Interviewer: The target is UPF0235 protein BHV28_11130, from Tokpelaia.

Target sequence: MFYREEKDGLTLFVRLTPKAAKDTIVGVEETGDGKSHLSVRIRAVPEDGKANKALIKFLAKEMKIPASAFQLAAGATARLKQLHISGHAGEIAQRFADKLK

Starting binder: ENYLRAIRFTYTFKGKEYTVSINADGEDSFTVLAARDNDFALAMYKKGKKPKADYDSEELKEVLEAIKPIVEKLIKIMKLFQ

Co-folded model of the target and the binder:
């Protein structure tokens, strides 16, 4: 599963592709570590945290979740990232599921 | 083993409230996010390196600068629990 429910929110596993032509959620894909990740493409360049900030801004807008609920929990300099999203885990998971229909 | 990997607090700057979060991301690497509504700034702290930051506004840059002493103190505390 591309996410893990936590007591205080949800951990999202993301594979980020920077310098893309358009900001978009591609879908769910399995990576080389055998885990599933949400594949996201972002126009921003990877330098100086720009792609990380753009990723959060894009997902916050798409899920209608405040950017202040997001934390970059792991992978600041890697393409495989973990985001923590504070809130009701089941509701957050449903928002991602609805976007993937 | 991963007891204190994140700290989150609110910070008031010029009458506005910002949410600040600090996350541990590997060895001596920390990510700081300061946000209000949908505007935010992100700074990356790494041992022996000048913090690199990106921000949506000049005010968020000022917030990052204002919280820097607090952030540095909290990072020291977080390192004690890694």
């Amino acid at each position: 599963m591309f996410y893990r429910e936590e007591k205080d929110g949800l951990t999202l596993f993301v594979r980020l592709t920077p310098k893309a032509a358009k900001d978009t959620i591609v879908g769910v894909e399995e990576t080389g570590d055998g885990k599933s990740h949400l594949s996201v493409r972002i126009r921003a360049v990877p330098e100086d945290g720009k792609a990380n900030k753009a990723l959060i801004k894009f997902l916050a807008k798409e899920m209608k979740i405040p950017a202040s609920a997001f934390q970059l929990a792991a992978g600041a300099t890697a393409r495989l990232k973990q985001l923590h999203i504070s809130g009701h885990a089941g509701e957050i998971a449903q928002r991602f599921a609805d976007k993937l229909k | 083993e991963n007891y204190l990997r994140a700290i989150r607090f609110t910070y008031t700057f010029k009458g506005k409230e910002y949410t600040v979060s600090i996350n541990a991301d590997g060895e001596d690497s920390f990510t700081v996010l300061a946000a209000r509504d949908n505007d935010f700034a992100l700074a990356m702290y790494k041992k022996g390196k000048k913090p690199k930051a990106d921000y949506d506004s000049e005010e968020l840059k000022e917030v990052l600068e204002a919280i820097k002493p607090i952030v540095e103190k909290l990072i020291k505390i977080m390192k004690l629990f890694q």

Every structure and binding outcome here comes from prediction, and none is measured.

What is your best estimate for T31V in the binder: does it strengthen, weaken or preserve binding?

Designer: Strengthens, by this estimate. Threonine and valine both rest against the target's L72, and the binder's L42 now also reaches target N52. Valine has a methyl in place of threonine's hydroxyl, which probably suits a leucine neighbour better. This design becomes the parent, the best so far, on which the next change is made.

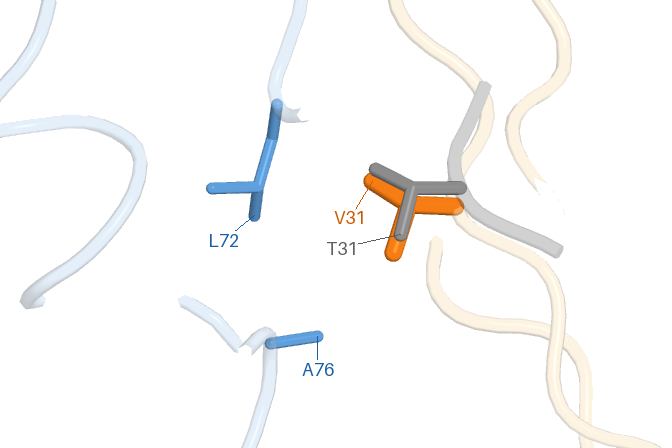
T31V beside target L72 and A76, with the old side chain in gray, the new one in orange and the target's residues in blue. Dashes in these pictures mark polar contacts in a single prediction; only those that persist from model to model count as bonds in the text.

Interviewer: Following F40L, how does the binder compare with the parent?

Designer: It is predicted to bind far better. Phenylalanine lies against the target's K53, I56, K57 and A67, and leucine keeps all but A67. The binder's L33 gains contact with target I56 and Q71, while the hydrogen bonds from binder D37 and N38 rearrange. I infer that a smaller aliphatic side chain settles against the target's helix more easily than a ring. F40L joins T31V in the parent.

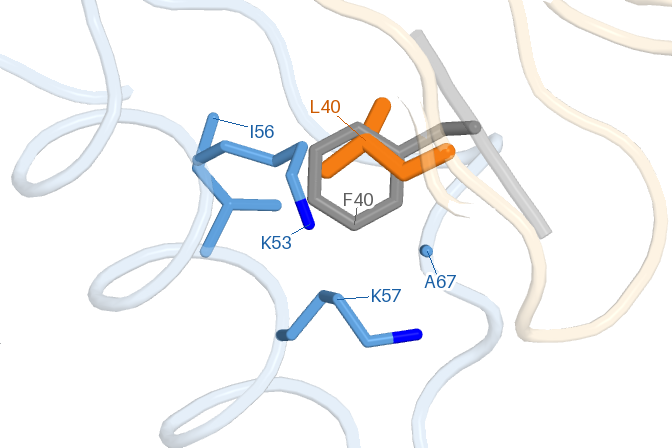
F40L with target K53, I56, K57 and A67.

Interviewer: What's the likely effect of A35N?

Designer: Likely a large loss in binding. Alanine sits against the target's S68, whereas asparagine finds no stable partner. Farther away, binder D25 loses its hydrogen bonds to the backbone of target G75 and A76, and binder V31 leaves L72. The larger side chain may push the binder out of position. The parent stays.

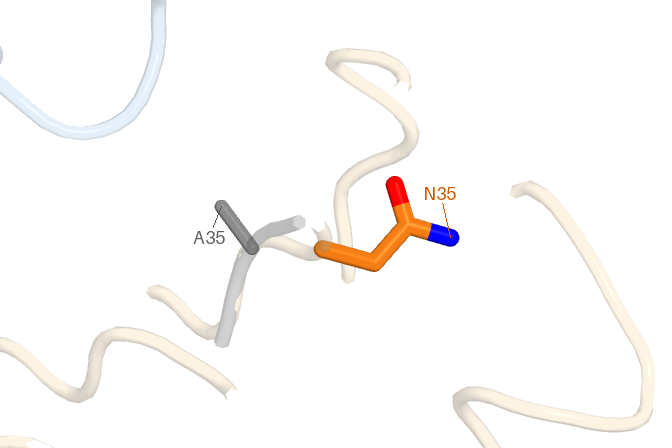
A35N, with the old binder superimposed on the new pose and no target residue near enough to draw.

Interviewer: Would you expect D37T to strengthen, weaken or preserve binding?

Designer: Weaken it greatly, by this estimate. In the parent, this loop residue makes a backbone-to-backbone hydrogen bond with the target's A67. With threonine, the prediction cannot place the binder reliably. Aspartate may help shape the loop, but a backbone contact alone doesn't explain the loss.

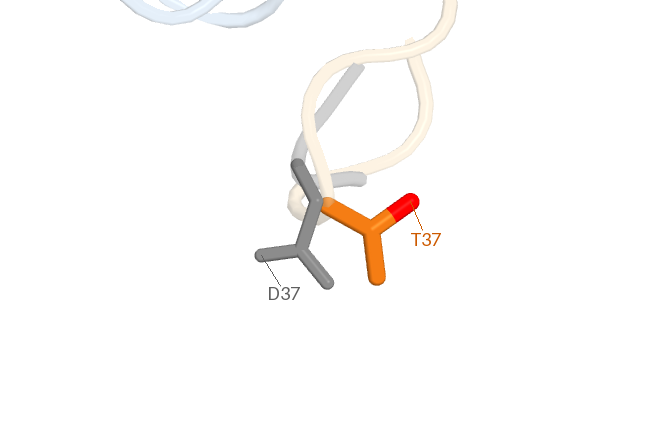
D37T, superimposed on the earlier design's pose, with no target residue within drawing range.

Interviewer: How does D56Y compare with the parent?

Designer: It binds worse in the model. Aspartate forms salt bridges with the target's K53 and K57. Tyrosine touches both and hydrogen-bonds to K53, but it has no charge, and the binder also loses contacts at target Q71, A73 and A74. These lysines seem to prefer an acidic partner.

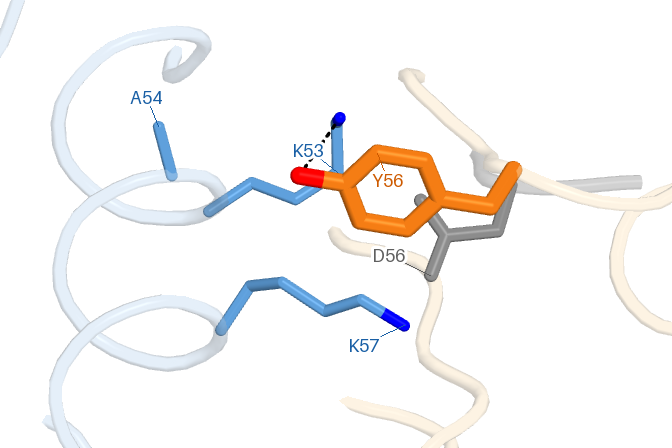
D56Y with target K53, A54 and K57.

Interviewer: What should we expect from L4I+A24R?

Designer: Likely no real change in binding. Neither leucine nor isoleucine at binder position 4 holds a contact with the target, and position 24 only grazes the target's A73 as either alanine or arginine. Both appear peripheral, and neither change is carried forward.

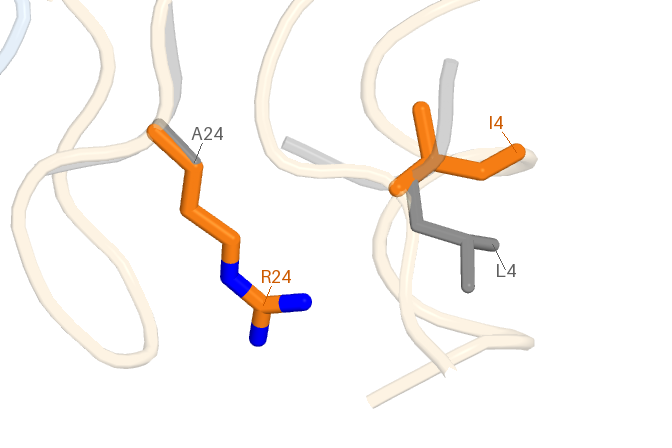
L4I+A24R, with no target residue close enough to show.

Interviewer: Does A35R strengthen, weaken or preserve binding?

Designer: Weakens it sharply, by this estimate. Arginine keeps alanine's contact with the target's S68, adds A67, and hydrogen-bonds to the backbone of S68 and F70, while binder L33 loses target Q71. Those new bonds don't account for the outcome. Together with A35N, it suggests that this spot favors a small side chain.

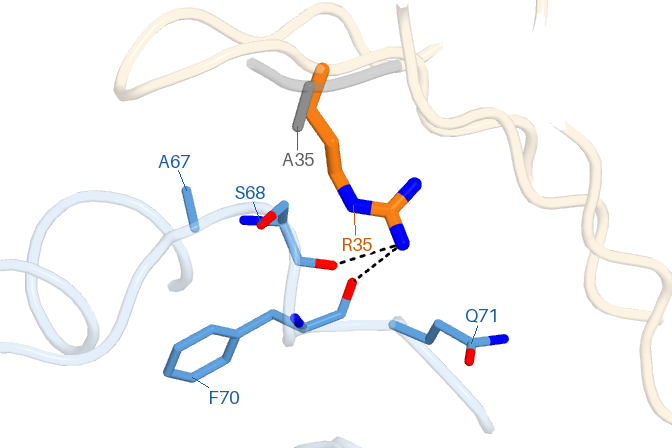
A35R with target A67, S68, F70 and Q71.

Interviewer: Following L33F+D37R, where does the binder stand against the parent?

Designer: Its predicted binding is far worse. Phenylalanine keeps leucine's contact with the target's I56 but loses Q71, and binder D25 slips off target A74. Arginine retains the backbone bond to target A67. The ring may be too bulky, or the loop may need its aspartate, but this design cannot separate the two.

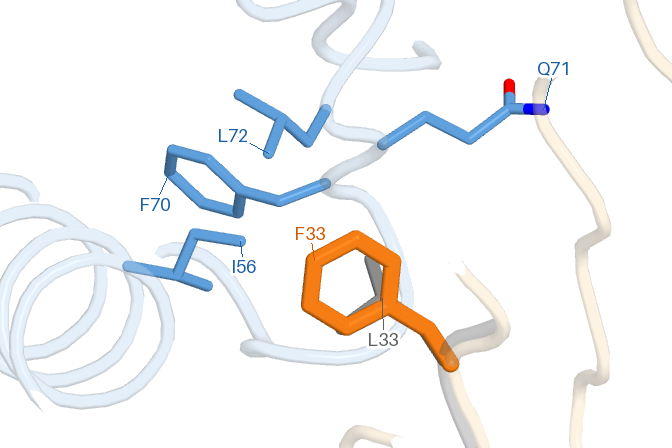
L33F with target I56, F70, Q71 and L72.

Interviewer: What is D54K likely to do?

Designer: Likely a loss in binding. Aspartate makes salt bridges with the target's K50 and K53. Lysine still touches both and reaches target D48, but the bridges are gone and its positive charge sits close to K50. Trading attraction for repulsion is the probable cause.

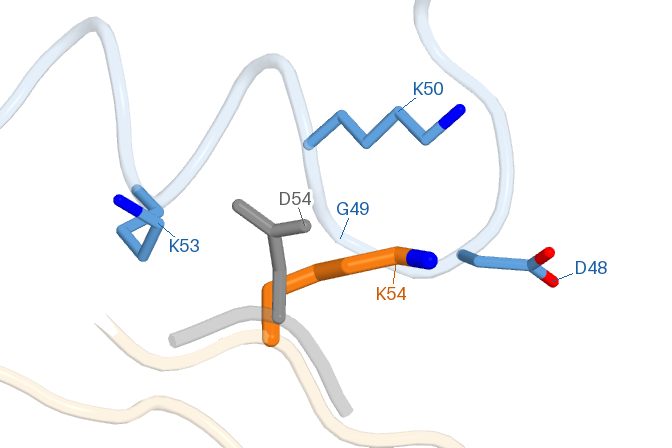
D54K with target D48, G49, K50 and K53.

Interviewer: What is your estimate for Y55D: stronger, weaker or unchanged?

Designer: Weaker, by this estimate. Tyrosine only brushes the target's K53. With aspartate, the binder's backbone hydrogen-bonds to that lysine, but no salt bridge forms, and binder L33 loses target Q71. Tyrosine might support the binder's own structure, though the contacts leave the reason open.

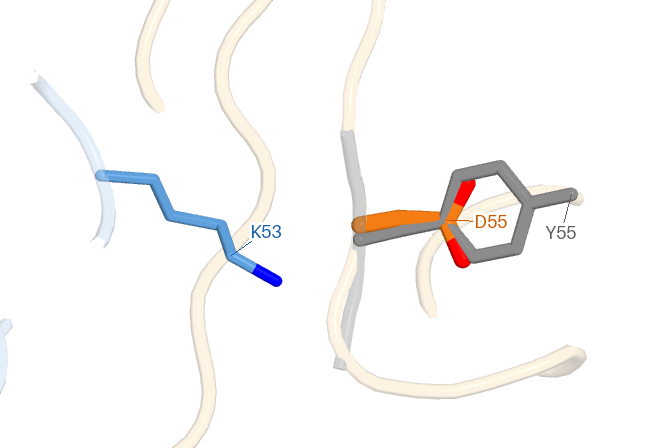
Y55D beside target K53.

Interviewer: With L42M+K52H, how does the binder compare?

Designer: It is computed to bind worse than the parent. Leucine lies against the target's N52 and K53, while methionine touches N52 and L72. Histidine gives up the salt bridge that binder K52 makes with target D48, and binder L33 loses target I56 and Q71. Either the altered packing or the missing charge pair could be responsible.

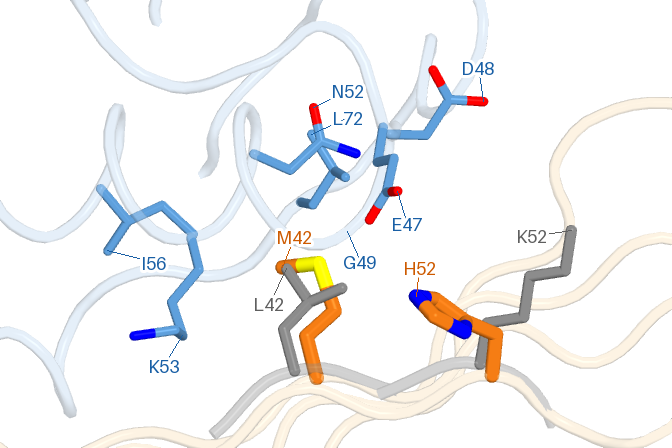
L42M+K52H with target E47, D48, G49, N52, K53, I56 and L72.

Interviewer: What's the likely effect of V31A?

Designer: Likely a loss in binding. Valine sits firmly on the target's L72, whereas alanine scarcely reaches L72 or A76. Contacts with target A74 and Q71 also go, although some hydrogen bonds appear elsewhere. Being nonpolar seems insufficient here without the size to fill the space.

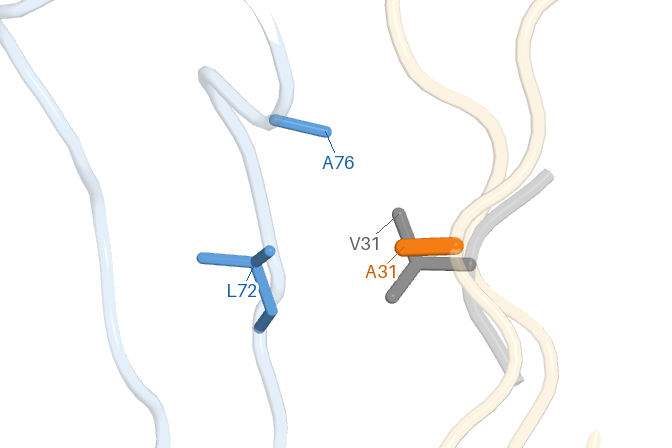
V31A with target L72 and A76.

Interviewer: Would L42N strengthen, weaken or preserve binding?

Designer: Weaken it greatly, by this estimate. Leucine's contacts with the target's N52 and K53 give way to asparagine touching only G49, and binder N23 loses target A73. A polar amide is probably a poor substitute for leucine's hydrophobic surface against the start of this helix.

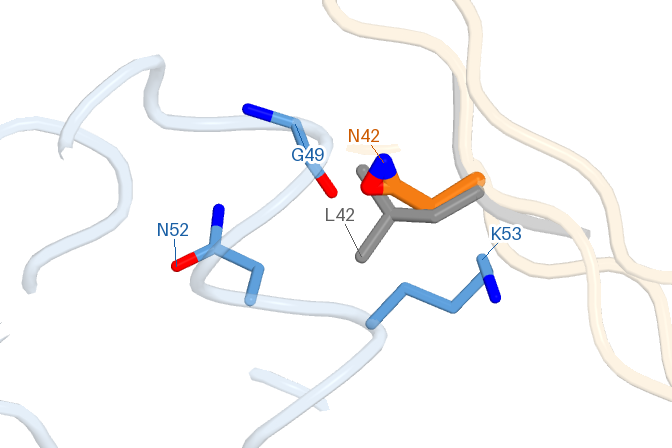
L42N with target G49, N52 and K53.

Interviewer: Following V31T, how does the binder compare with the parent?

Designer: It is predicted to bind worse. The restored threonine still touches the target's L72, but binder D25 loses its hold on target A74, G75 and A76. New hydrogen bonds from binder N23, D37 and N38 apparently don't compensate. This agrees with the first design, so valine stays.

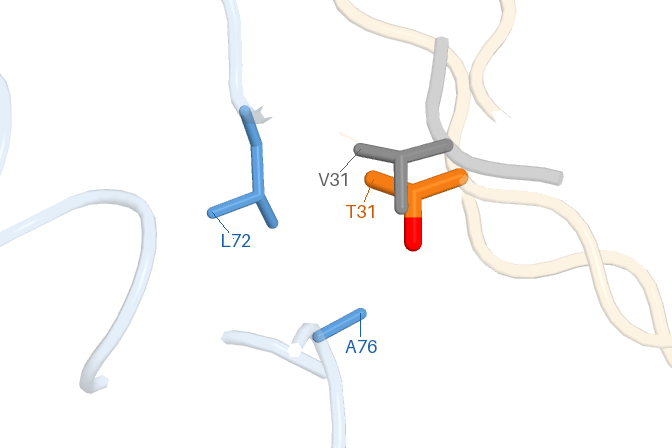
V31T with target L72 and A76.

Interviewer: What would T12E probably do?

Designer: Probably no real change in binding. Neither threonine nor glutamate has a lasting contact with the target, so the added charge presumably has little to act on. The parent is kept.

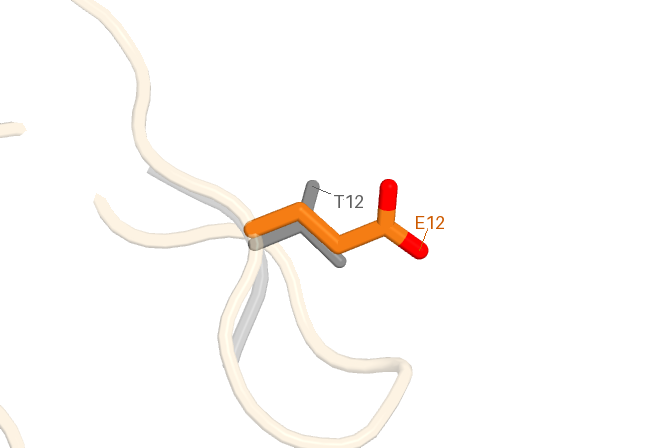
T12E, with no target residue near enough to draw.

Interviewer: Does A24V strengthen, weaken or preserve binding?

Designer: Preserves it, by this estimate. Valine, like alanine, merely skims the target's A73. Binder D25 loses its contact with target A74 at no evident cost. Position 24 looks tolerant, as it did with arginine, and the parent stays.

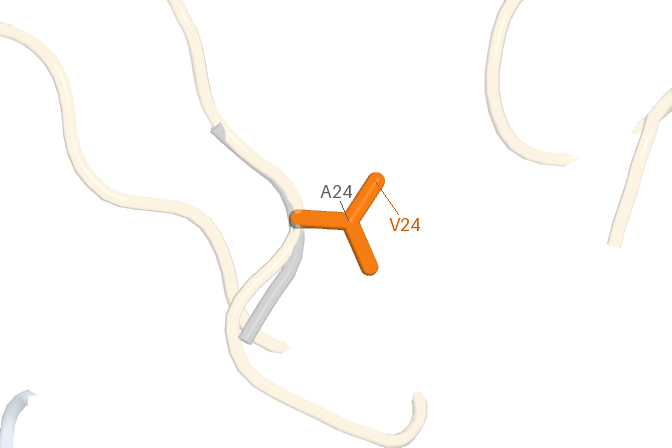
A24V, with no target residue within drawing range.

Interviewer: How does L40W+Y55D compare with the parent?

Designer: Its modelled binding is far worse. Leucine rests on the target's K53, I56 and K57, and tyrosine brushes K53, but the new design has no trustworthy placement on the target. Y55D alone costs less, so tryptophan probably adds to the damage. That would fit the earlier preference for leucine over phenylalanine.

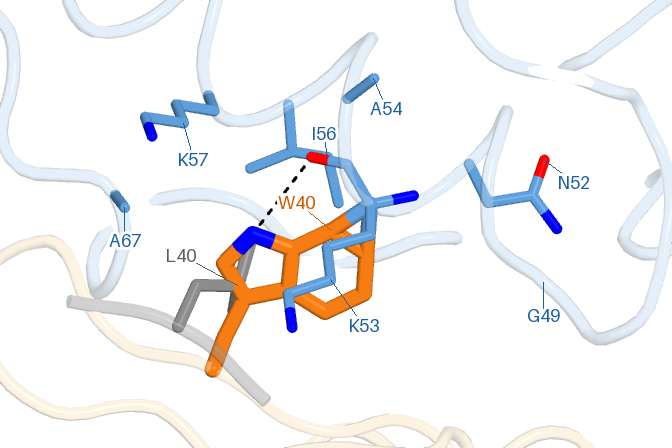
L40W with target G49, N52, K53, A54, I56, K57 and A67.

Interviewer: What's the likely effect of V31I+L40I?

Designer: Likely a gain in binding. I31 keeps the target's L72 and extends to A76. I40 keeps target K53, I56 and K57 and adds A67. Binder D37 and N38 gain hydrogen bonds to the backbone of target S68 and A67, and M44 reaches target D48, though binder L33 and L42 lose contacts. The isoleucines may fill their sites more fully, but neither can be credited alone. Both go into the parent.

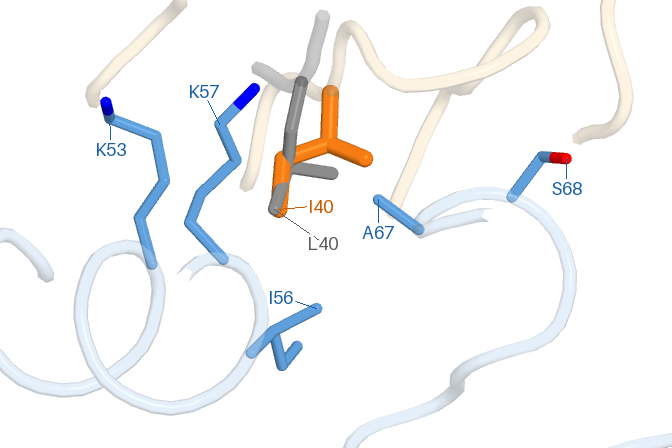
L40I with target K53, I56, K57, A67 and S68.

Interviewer: What is your best estimate for S21M: does it strengthen, weaken or preserve binding?

Designer: Weakens, by this estimate. Both serine and methionine touch the target's Q71, but with methionine, binder N23 loses its hydrogen bond to that glutamine. Binder L42 regains target N52, apparently to little benefit. The longer side chain may disturb the polar pairing next to it, so serine stays.

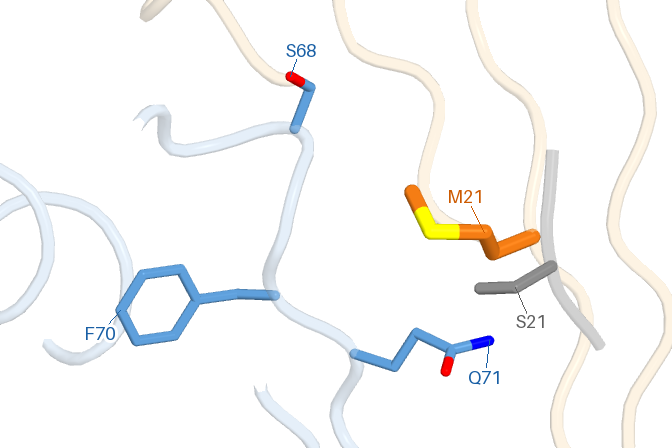
S21M with target S68, F70 and Q71.

Interviewer: Which design comes out best overall?

Designer: The one from V31I+L40I, which differs from the start by T31I+F40I. It is predicted to bind far better than the starting binder, with a confidently modelled interface.

Final binder: ENYLRAIRFTYTFKGKEYTVSINADGEDSFIVLAARDNDIALAMYKKGKKPKADYDSEELKEVLEAIKPIVEKLIKIMKLFQ

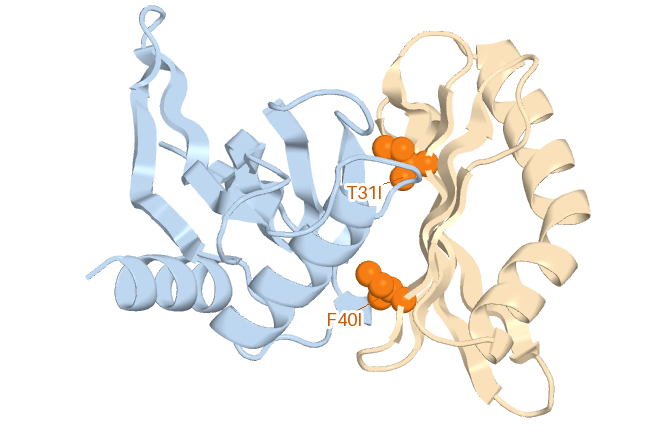
The whole final complex, with the target in pale blue, the binder in pale orange and the side chains that differ from the start as orange spheres.

Interviewer: What does this target want from a binder?

Designer: The predictions favor medium-sized aliphatic side chains at binder position 31, against target L72 and A76, and at position 40, against target K53, I56, K57 and A67. Isoleucine at both is the best combination tried. They also favor keeping leucine at 42, and acidic residues at 54 and 56 to meet the target's K50, K53 and K57.

Around these, the modelled interface uses binder N23 to hydrogen-bond with target Q71, D25 with the backbone of G75 and A76, R8 with S86, and the D37 and N38 loop with K57, A67 and S68. The predictions favor small residues at binder positions 21 and 35, and retaining D37 and Y55, while positions 4, 12 and 24 tolerate the changes tried.

They argue against aromatic rings at 40, threonine or alanine at 31, asparagine at 42, extra bulk at 35, and a positive charge at 54 facing the target's lysines.